# Shaping a helical minibinder for a DUF985 protein

The target is a DUF985 domain-containing protein, possibly just one domain of it: MNTKAKHYIEKLQLKLHPEGGWFREVYRADETISSDHLPKRYGSARCFSTSIYFLLEGVQFSSFHKLKSDEQWHFYDGSPVIIYSINETGILETIKLGNNLADGEMFQTVIKRNTWFAAEIADKNSFALIGCTVAPGFEFDDFELAKRNELLKLYPKFKHIISKLTKT

The starting binder has 82 residues: SESSDAIKEDLEELAEILKEHGEEKMAEVMEQILEDYKKIKSKEDAEKMAKKLKKKYKLSDDEFWYLAMWFYIMYQRARQER

The two are predicted to dock like this:
């Protein structure tokens, strides 16, 4: 394990994430918006926002999934992160999150709601530390993990990346 | 391979990682899930098992939230959509 990654995992008290990587929720707003004042897709109340630290190390990846809310990703340290998203019109988009602006890397980006997306780090001998903020705040009902075979049926032309970034 | 096989492998790996990091209580919780996860057929089954484990191991709210996350992910991987 990379020495700096190990340091972050210990000091930030990160836990292994079932979909891949390491994380810890560091903020959950204590005020809520009732379901009557939210878009109908939320079936219940949500807090204003939630934030996590997220760390990928080596060959770890964030599996294809989607959320009911927009998610902001902020690069903090390490390797560039490659984010793959499949929009509602079936177009695969790629964003590099990182600090090398000359190479077209971005410090931050927004992944729009209802978008299948996955992520991996560019340098498999390294790590990446990022922040992720969701508003309205995250609840488990908002999260849908991709099943490889179902996603392949929807987007067969992206077979390589879907097979790479899903678990069976 | 079935999605339940992948869940078993993930839980075994997680239990070993938790032991390596000195998290013996949560490692035992994951091993208990390994014994019983195929019995979870509904959200209500998952809630009952989570409450049983919370009481048995005296889980804190943070530990219980982490357990609930794992149950939710396992449920999504094992779901049988027609």
């Amino acid at each position: 394990m990379n020495t700096k990654a190990k340091h972050y995992i210990e000091k930030l008290q990160l836990k292994l994430h079932p979909e891949g990587g390491w994380f810890r929720e560091v903020y959950r707003a204590d005020e809520t918006i009732s379901s009557d004042h939210l878009p109908k897709r939320y079936g219940s109340a949500r807090c204003f926002s939630t934030s996590i630290y997220f760390l990928l190390e080596g060959v770890q990846f964030s599996s294809f999934h989607k959320l009911k809310s927009d998610e902001q990703w902020h690069f903090y340290d390490g390797s560039p992160v490659i984010i793959y998203s499949i929009n509602e019109t079936g177009i695969l988009e790629t964003i590099k999150l990182g600090n090398n602006l000359a190479d077209g890397e971005m410090f931050q980006t927004v992944i729009k709601r209802n978008t299948w997306f996955a992520a991996e780090i560019a340098d498999k001998n390294s790590f990446a530390l990022i922040g992720c903020t969701v508003a309205p705040g995250f609840e488990f009902d908002d999260f849908e993990l991709a099943k490889r075979n179902e996603l392949l049926k929807l987007y067969p032309k992206f077979k390589h990346i879907i097979s790479k970034l899903t678990k069976t | 391979s079935e999605s339940s096989d992948a869940i078993k492998e993930d839980l075994e790996e997680l239990a070993e990682i938790l032991k390596e990091h000195g998290e013996e209580k949560m490692a035992e919780v994951m091993e208990q899930i390994l014994e019983d996860y195929k019995k979870i057929k509904s959200k209500e089954d998952a809630e009952k098992m989570a409450k049983k484990l919370k009481k048995k191991y005296k889980l804190s709210d943070d530990e219980f939230w982490y357990l609930a996350m794992w149950f939710y992910i396992m449920y999504q991987r094992a779901r049988q959509e027609r």

The site combines a stretch around target K15, L16, H17, P18, W22 and F23 with a second around F140, F143, E144 and L145. It offers aromatic rings for nonpolar contact and backbone groups for hydrogen bonds. Binder helix 4 spans both stretches, while helix 1 meets target L16 and W22.

All structures and binding effects here come from computation, not from experiment. Each design is compared with the template, meaning the best design so far, and swaps always name binder residues.

## 1. Y72F

Y72, in helix 4, lies against target F140 and F143 and hydrogen-bonds to the backbone of both. Swapping it for phenylalanine is predicted to leave binding about the same, so the template stays. F72 keeps the ring contacts without the hydrogen bonds, suggesting that the hydroxyl adds little.

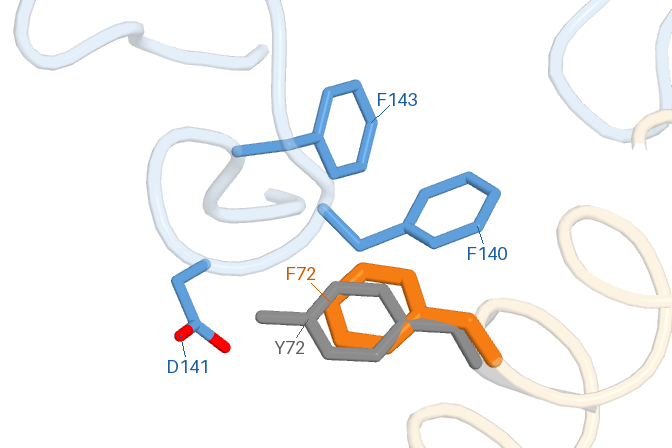
Y72F beside target F140, D141 and F143, with the old side chain in gray, the new one in orange and target residues in blue. Throughout, dashed lines are the polar contacts of just the one model drawn; some don't hold up in repeat predictions, and the text doesn't count them.

## 2. Q80N

Q80, near the end of helix 4, has no lasting contact with the target. By the model, the asparagine version is about as likely to bind and is not kept. The shorter amide meets target K147, apparently without much benefit.

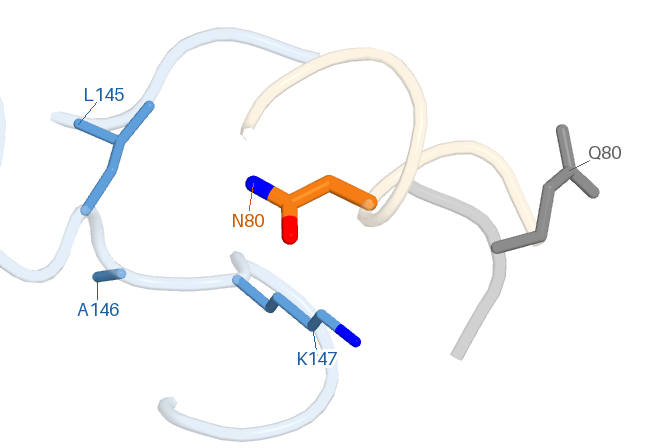
Q80N near target L145, A146 and K147, with the old binder overlaid on the new pose.

## 3. S3T/W65R

S3 in helix 1 is out of steady contact, while W65 in helix 4 rests on target F23 and F140. The pair is predicted to improve binding and becomes the template.

T3 makes no steady contact, R65 lies against target R28, and binder Q80 gains a hydrogen bond to the backbone of target A146. Trading aromatic contacts for neighboring positive charges is hardly an obvious gain, and neither swap can be credited alone.

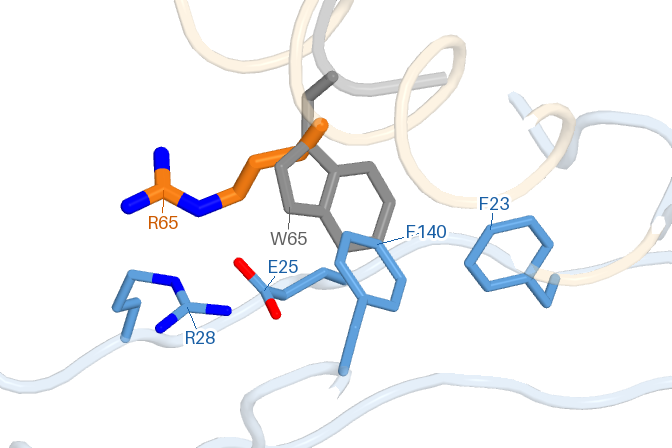
W65R with target F23, E25, R28 and F140.

## 4. H21Q

H21, in helix 1, only grazes target W22. Glutamine here is expected to enhance affinity and is carried forward. Q21 brushes target I9, L14 and W22, while binder W70 takes over from Y66 against target L16. A flexible amide may fit this edge better than a rigid ring, though its contacts are faint.

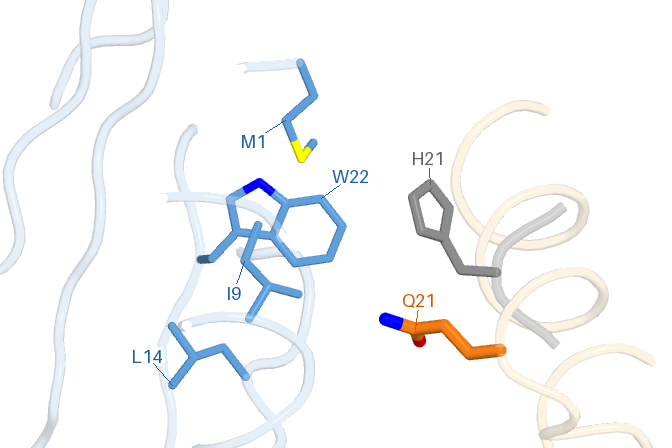
H21Q among target M1, I9, L14 and W22.

## 5. E24L

E24 sits in helix 2, clear of the target. Leucine is predicted to impair binding, so glutamate stays. L24 does not engage the target either, leaving the result unexplained by contacts.

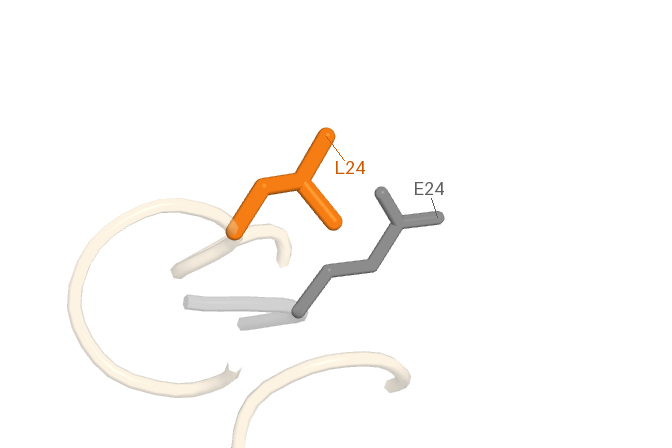
E24L, with no target residue close enough to draw.

## 6. I17S

I17, in helix 1, leans on target W22. With serine, the design is more likely to bind, by the model, and becomes the template.

S17 meets target L16, as does binder E13, and binder E23 reaches target K15. Binder W70 gains a hydrogen bond to the target L16 backbone, while Y72 loses its bond to target F143. The smaller side chain may let the binder settle closer to this strand.

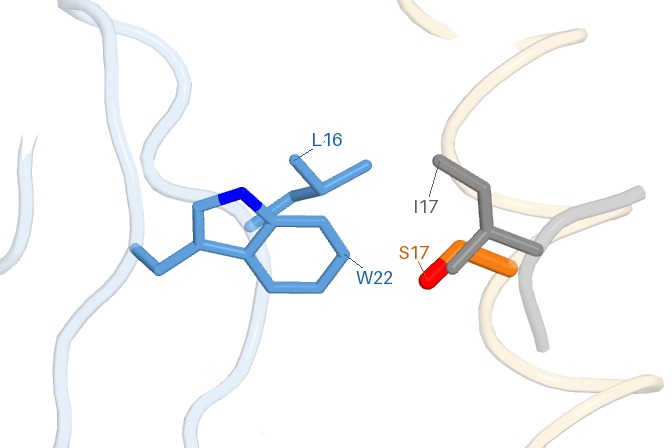
I17S beside target L16 and W22.

## 7. I33L/Q80N

I33 in helix 2 has no steady target contact. Q80 now touches target K147 and hydrogen-bonds to the backbone of target A146. Together the swaps are expected to enhance affinity, and both are kept.

L33 stays off the interface, N80 retains only the K147 contact, and binder D62 nears the like-charged target E25. Binder D10 gains a salt bridge to target K167, which may help. Q80N alone was neutral on an earlier template, so the credit remains uncertain.

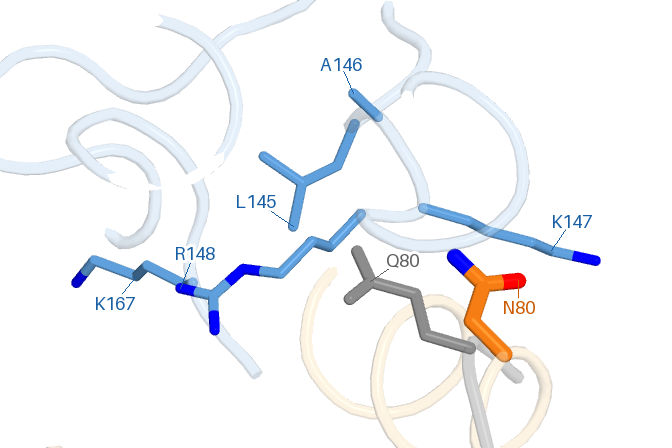
Q80N with target L145, A146, K147, R148 and K167.

## 8. Y37F/Y72K

Y37 in helix 2 does not engage the target, and Y72 now rests only on target F140. Predicted binding hardly changes, and neither swap is kept.

F37 makes no contact, while K72 still meets F140, perhaps through its hydrocarbon stem. Binder K43 loses a salt bridge to target D141 and Q76 a hydrogen bond to target F143, but binder R79 escapes the like charge of target K147. These effects may offset one another.

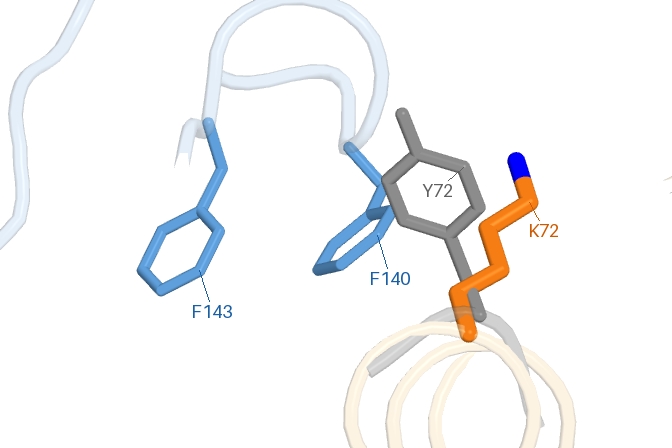
Y72K beside target F140 and F143.

## 9. M69S

M69, in helix 4, nestles against target H17, P18 and F23. Serine is expected to leave affinity roughly unchanged, so the template stands. S69 gives up those contacts and meets target F140, suggesting that methionine is less essential than its central position implies.

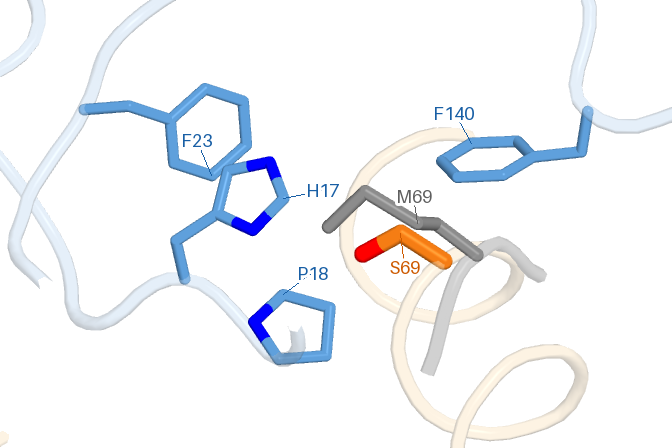
M69S with target H17, P18, F23 and F140.

## 10. I40L/Y72F/I73S

I40 lies in a loop, out of contact. In helix 4, Y72 touches target F140, and I73 touches target P18 and F143. The combination is predicted to improve binding and becomes the template.

L40 stays clear, F72 keeps F140, and S73 keeps P18 while hydrogen-bonding to target E19. A small hydroxyl could suit this acidic neighbor, but I73S is not tested alone.

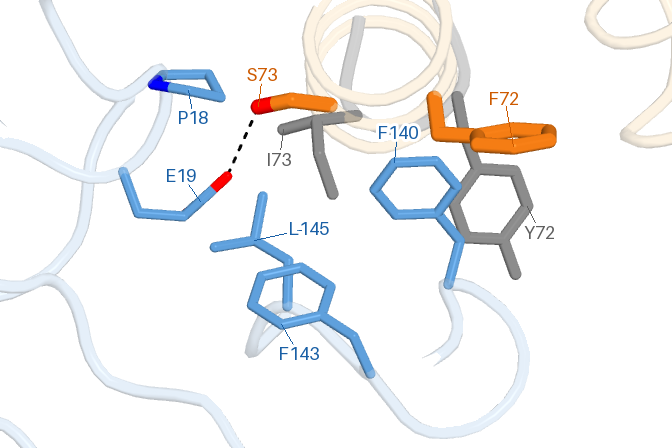
I73S and Y72F with target P18, E19, F140, F143 and L145.

## 11. D10A/M69S/F72Y

D10 in helix 1 forms a salt bridge with target K167. M69 touches target H17, P18, F23 and F140, and F72 also meets F140. By the model, this design is less likely to bind, and it is dropped.

A10 loses the bridge, S69 keeps only F140, and Y72 adds contact and a backbone hydrogen bond with target F143. Since M69S and the tyrosine–phenylalanine exchange were each neutral earlier, the lost bridge is the leading suspect, though it is not isolated.

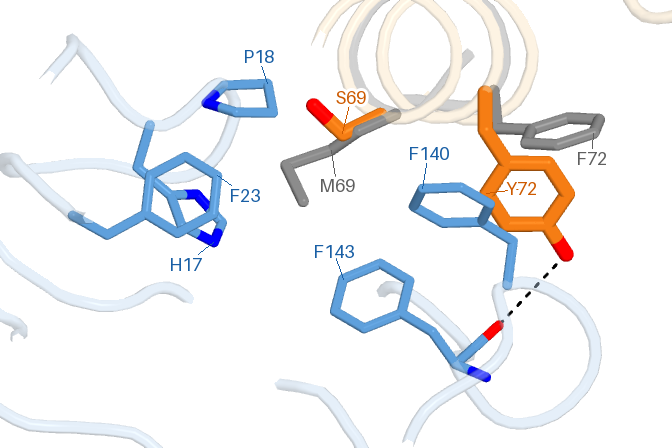
M69S and F72Y with target H17, P18, F23, F140 and F143.

## 12. F71V

F71 is in helix 4 but makes no steady target contact. Valine is expected to enhance affinity and is carried forward. V71 is also off the interface, yet binder R79 gains a salt bridge to target E144. Reduced bulk may let the helix sit differently.

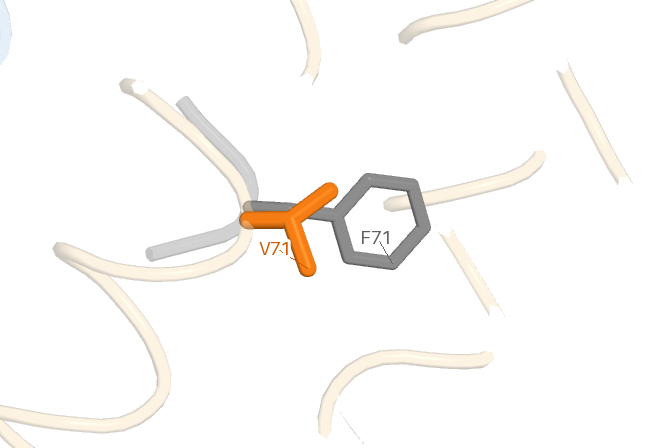
F71V, with no target residue near enough to show.

## 13. E2N/E23K

E2 in helix 1 touches target T168, and E23, in a loop, forms a salt bridge with target K15. The swaps are predicted to impair binding and are discarded.

N2 loses its contact and K23 only skims K15. Binder L18 leaves K15 too, W70 loses its hydrogen bond to target L16, and R79 its bridge to target E144. Placing lysine opposite lysine is a plausible cause, although E2N may contribute.

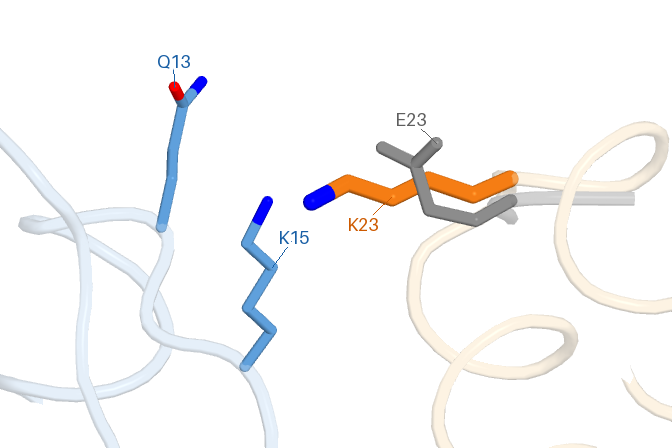
E23K near target Q13 and K15.

## 14. Q21V/K43N/Q76M

Q21 now hydrogen-bonds to the backbone of target L14, and K43 in helix 3 pairs with target D141. Q76 in helix 4 touches target E144 and bonds to the backbone of target F143 and L145. The design is expected to reduce affinity, so the template stays.

V21 and N43 lose contact, and M76 lies against F143 and L145 without hydrogen bonds. Binder contacts with target K15 and E144 also fall away. The new nonpolar contacts probably cannot repay the combined polar losses.

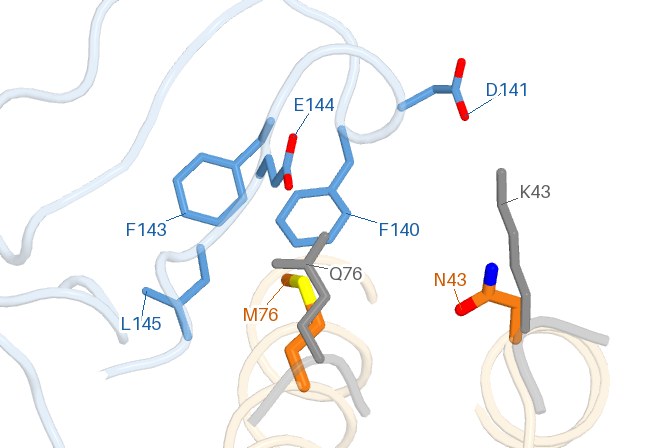
Q76M and K43N with target F140, D141, F143, E144 and L145.

## 15. A6Y/Q21I/Q76K

A6 in helix 1 grazes target T168. Q21 bonds to the target backbone at L14, and Q76 at F143 and L145. This design is far less likely to bind, by the model, and is set aside.

Y6 brushes target K167 and T168, I21 only skims target L14 and K15, and K76 keeps just the F143 bond. Binder R77 gains a backbone bond to target P18 but leaves target L145, K167 and T168. Lost amide bonds and added bulk at position 6 may both contribute.

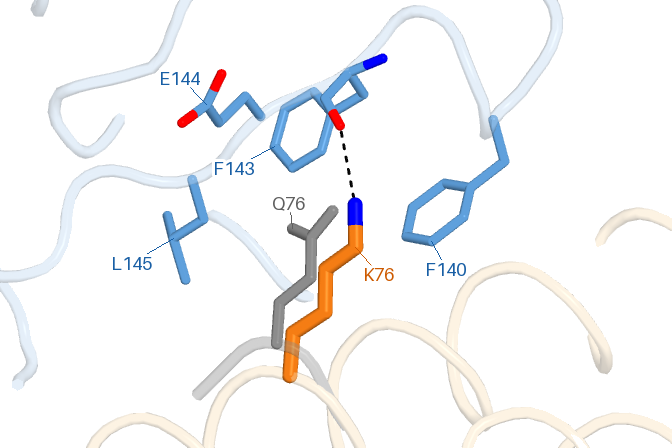
Q76K with target F140, F143, E144 and L145.

## What the target wants

Design 12 is the best overall, with a confidently modelled interface, and is predicted to bind far better than the start: SETSDAIKEDLEELAESLKEQGEEKMAEVMEQLLEDYKKLKSKEDAEKMAKKLKKKYKLSDDEFRYLAMWVFSMYQRARNER

It carries S3T, I17S, H21Q, I33L, I40L, W65R, F71V, Y72F, I73S and Q80N.

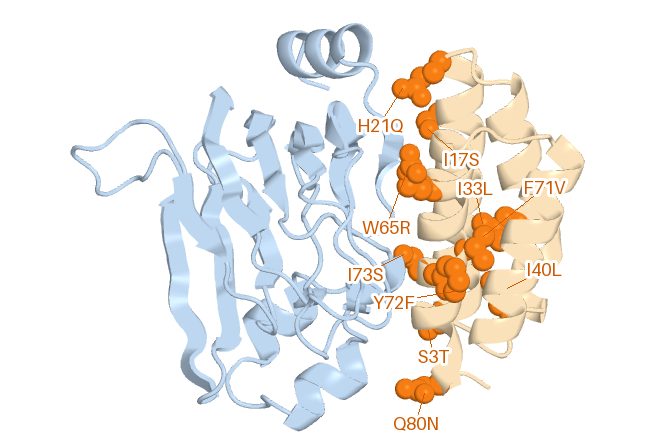
The final complex, with the target in pale blue, the binder in pale orange and side chains that differ from the start as orange spheres.

Helix 4 carries most of the modelled interface. Binder Y66, M69 and W70 cover target K15 to P18 and F23, with the two aromatics also bonding to the target L16 backbone. Binder F72 meets target F140, R77 reaches target L145 and T168, and N80 bonds to target E150. Positions 69 and 72 appear tolerant of other side chains.

The predictions favor glutamine at binder positions 21 and 76 for backbone hydrogen bonds, and small side chains at 17, 71 and possibly 73. They also favor opposite charges across the interface: binder D10 and E23 against target K167 and K15, and binder K43 and R79 against target D141 and E144.

They argue against leucine at 24, a positive charge at 23, removing the acid at 10, and replacing the two glutamines. Apart from position 24, these cautions come from combined swaps, so the share of each remains uncertain.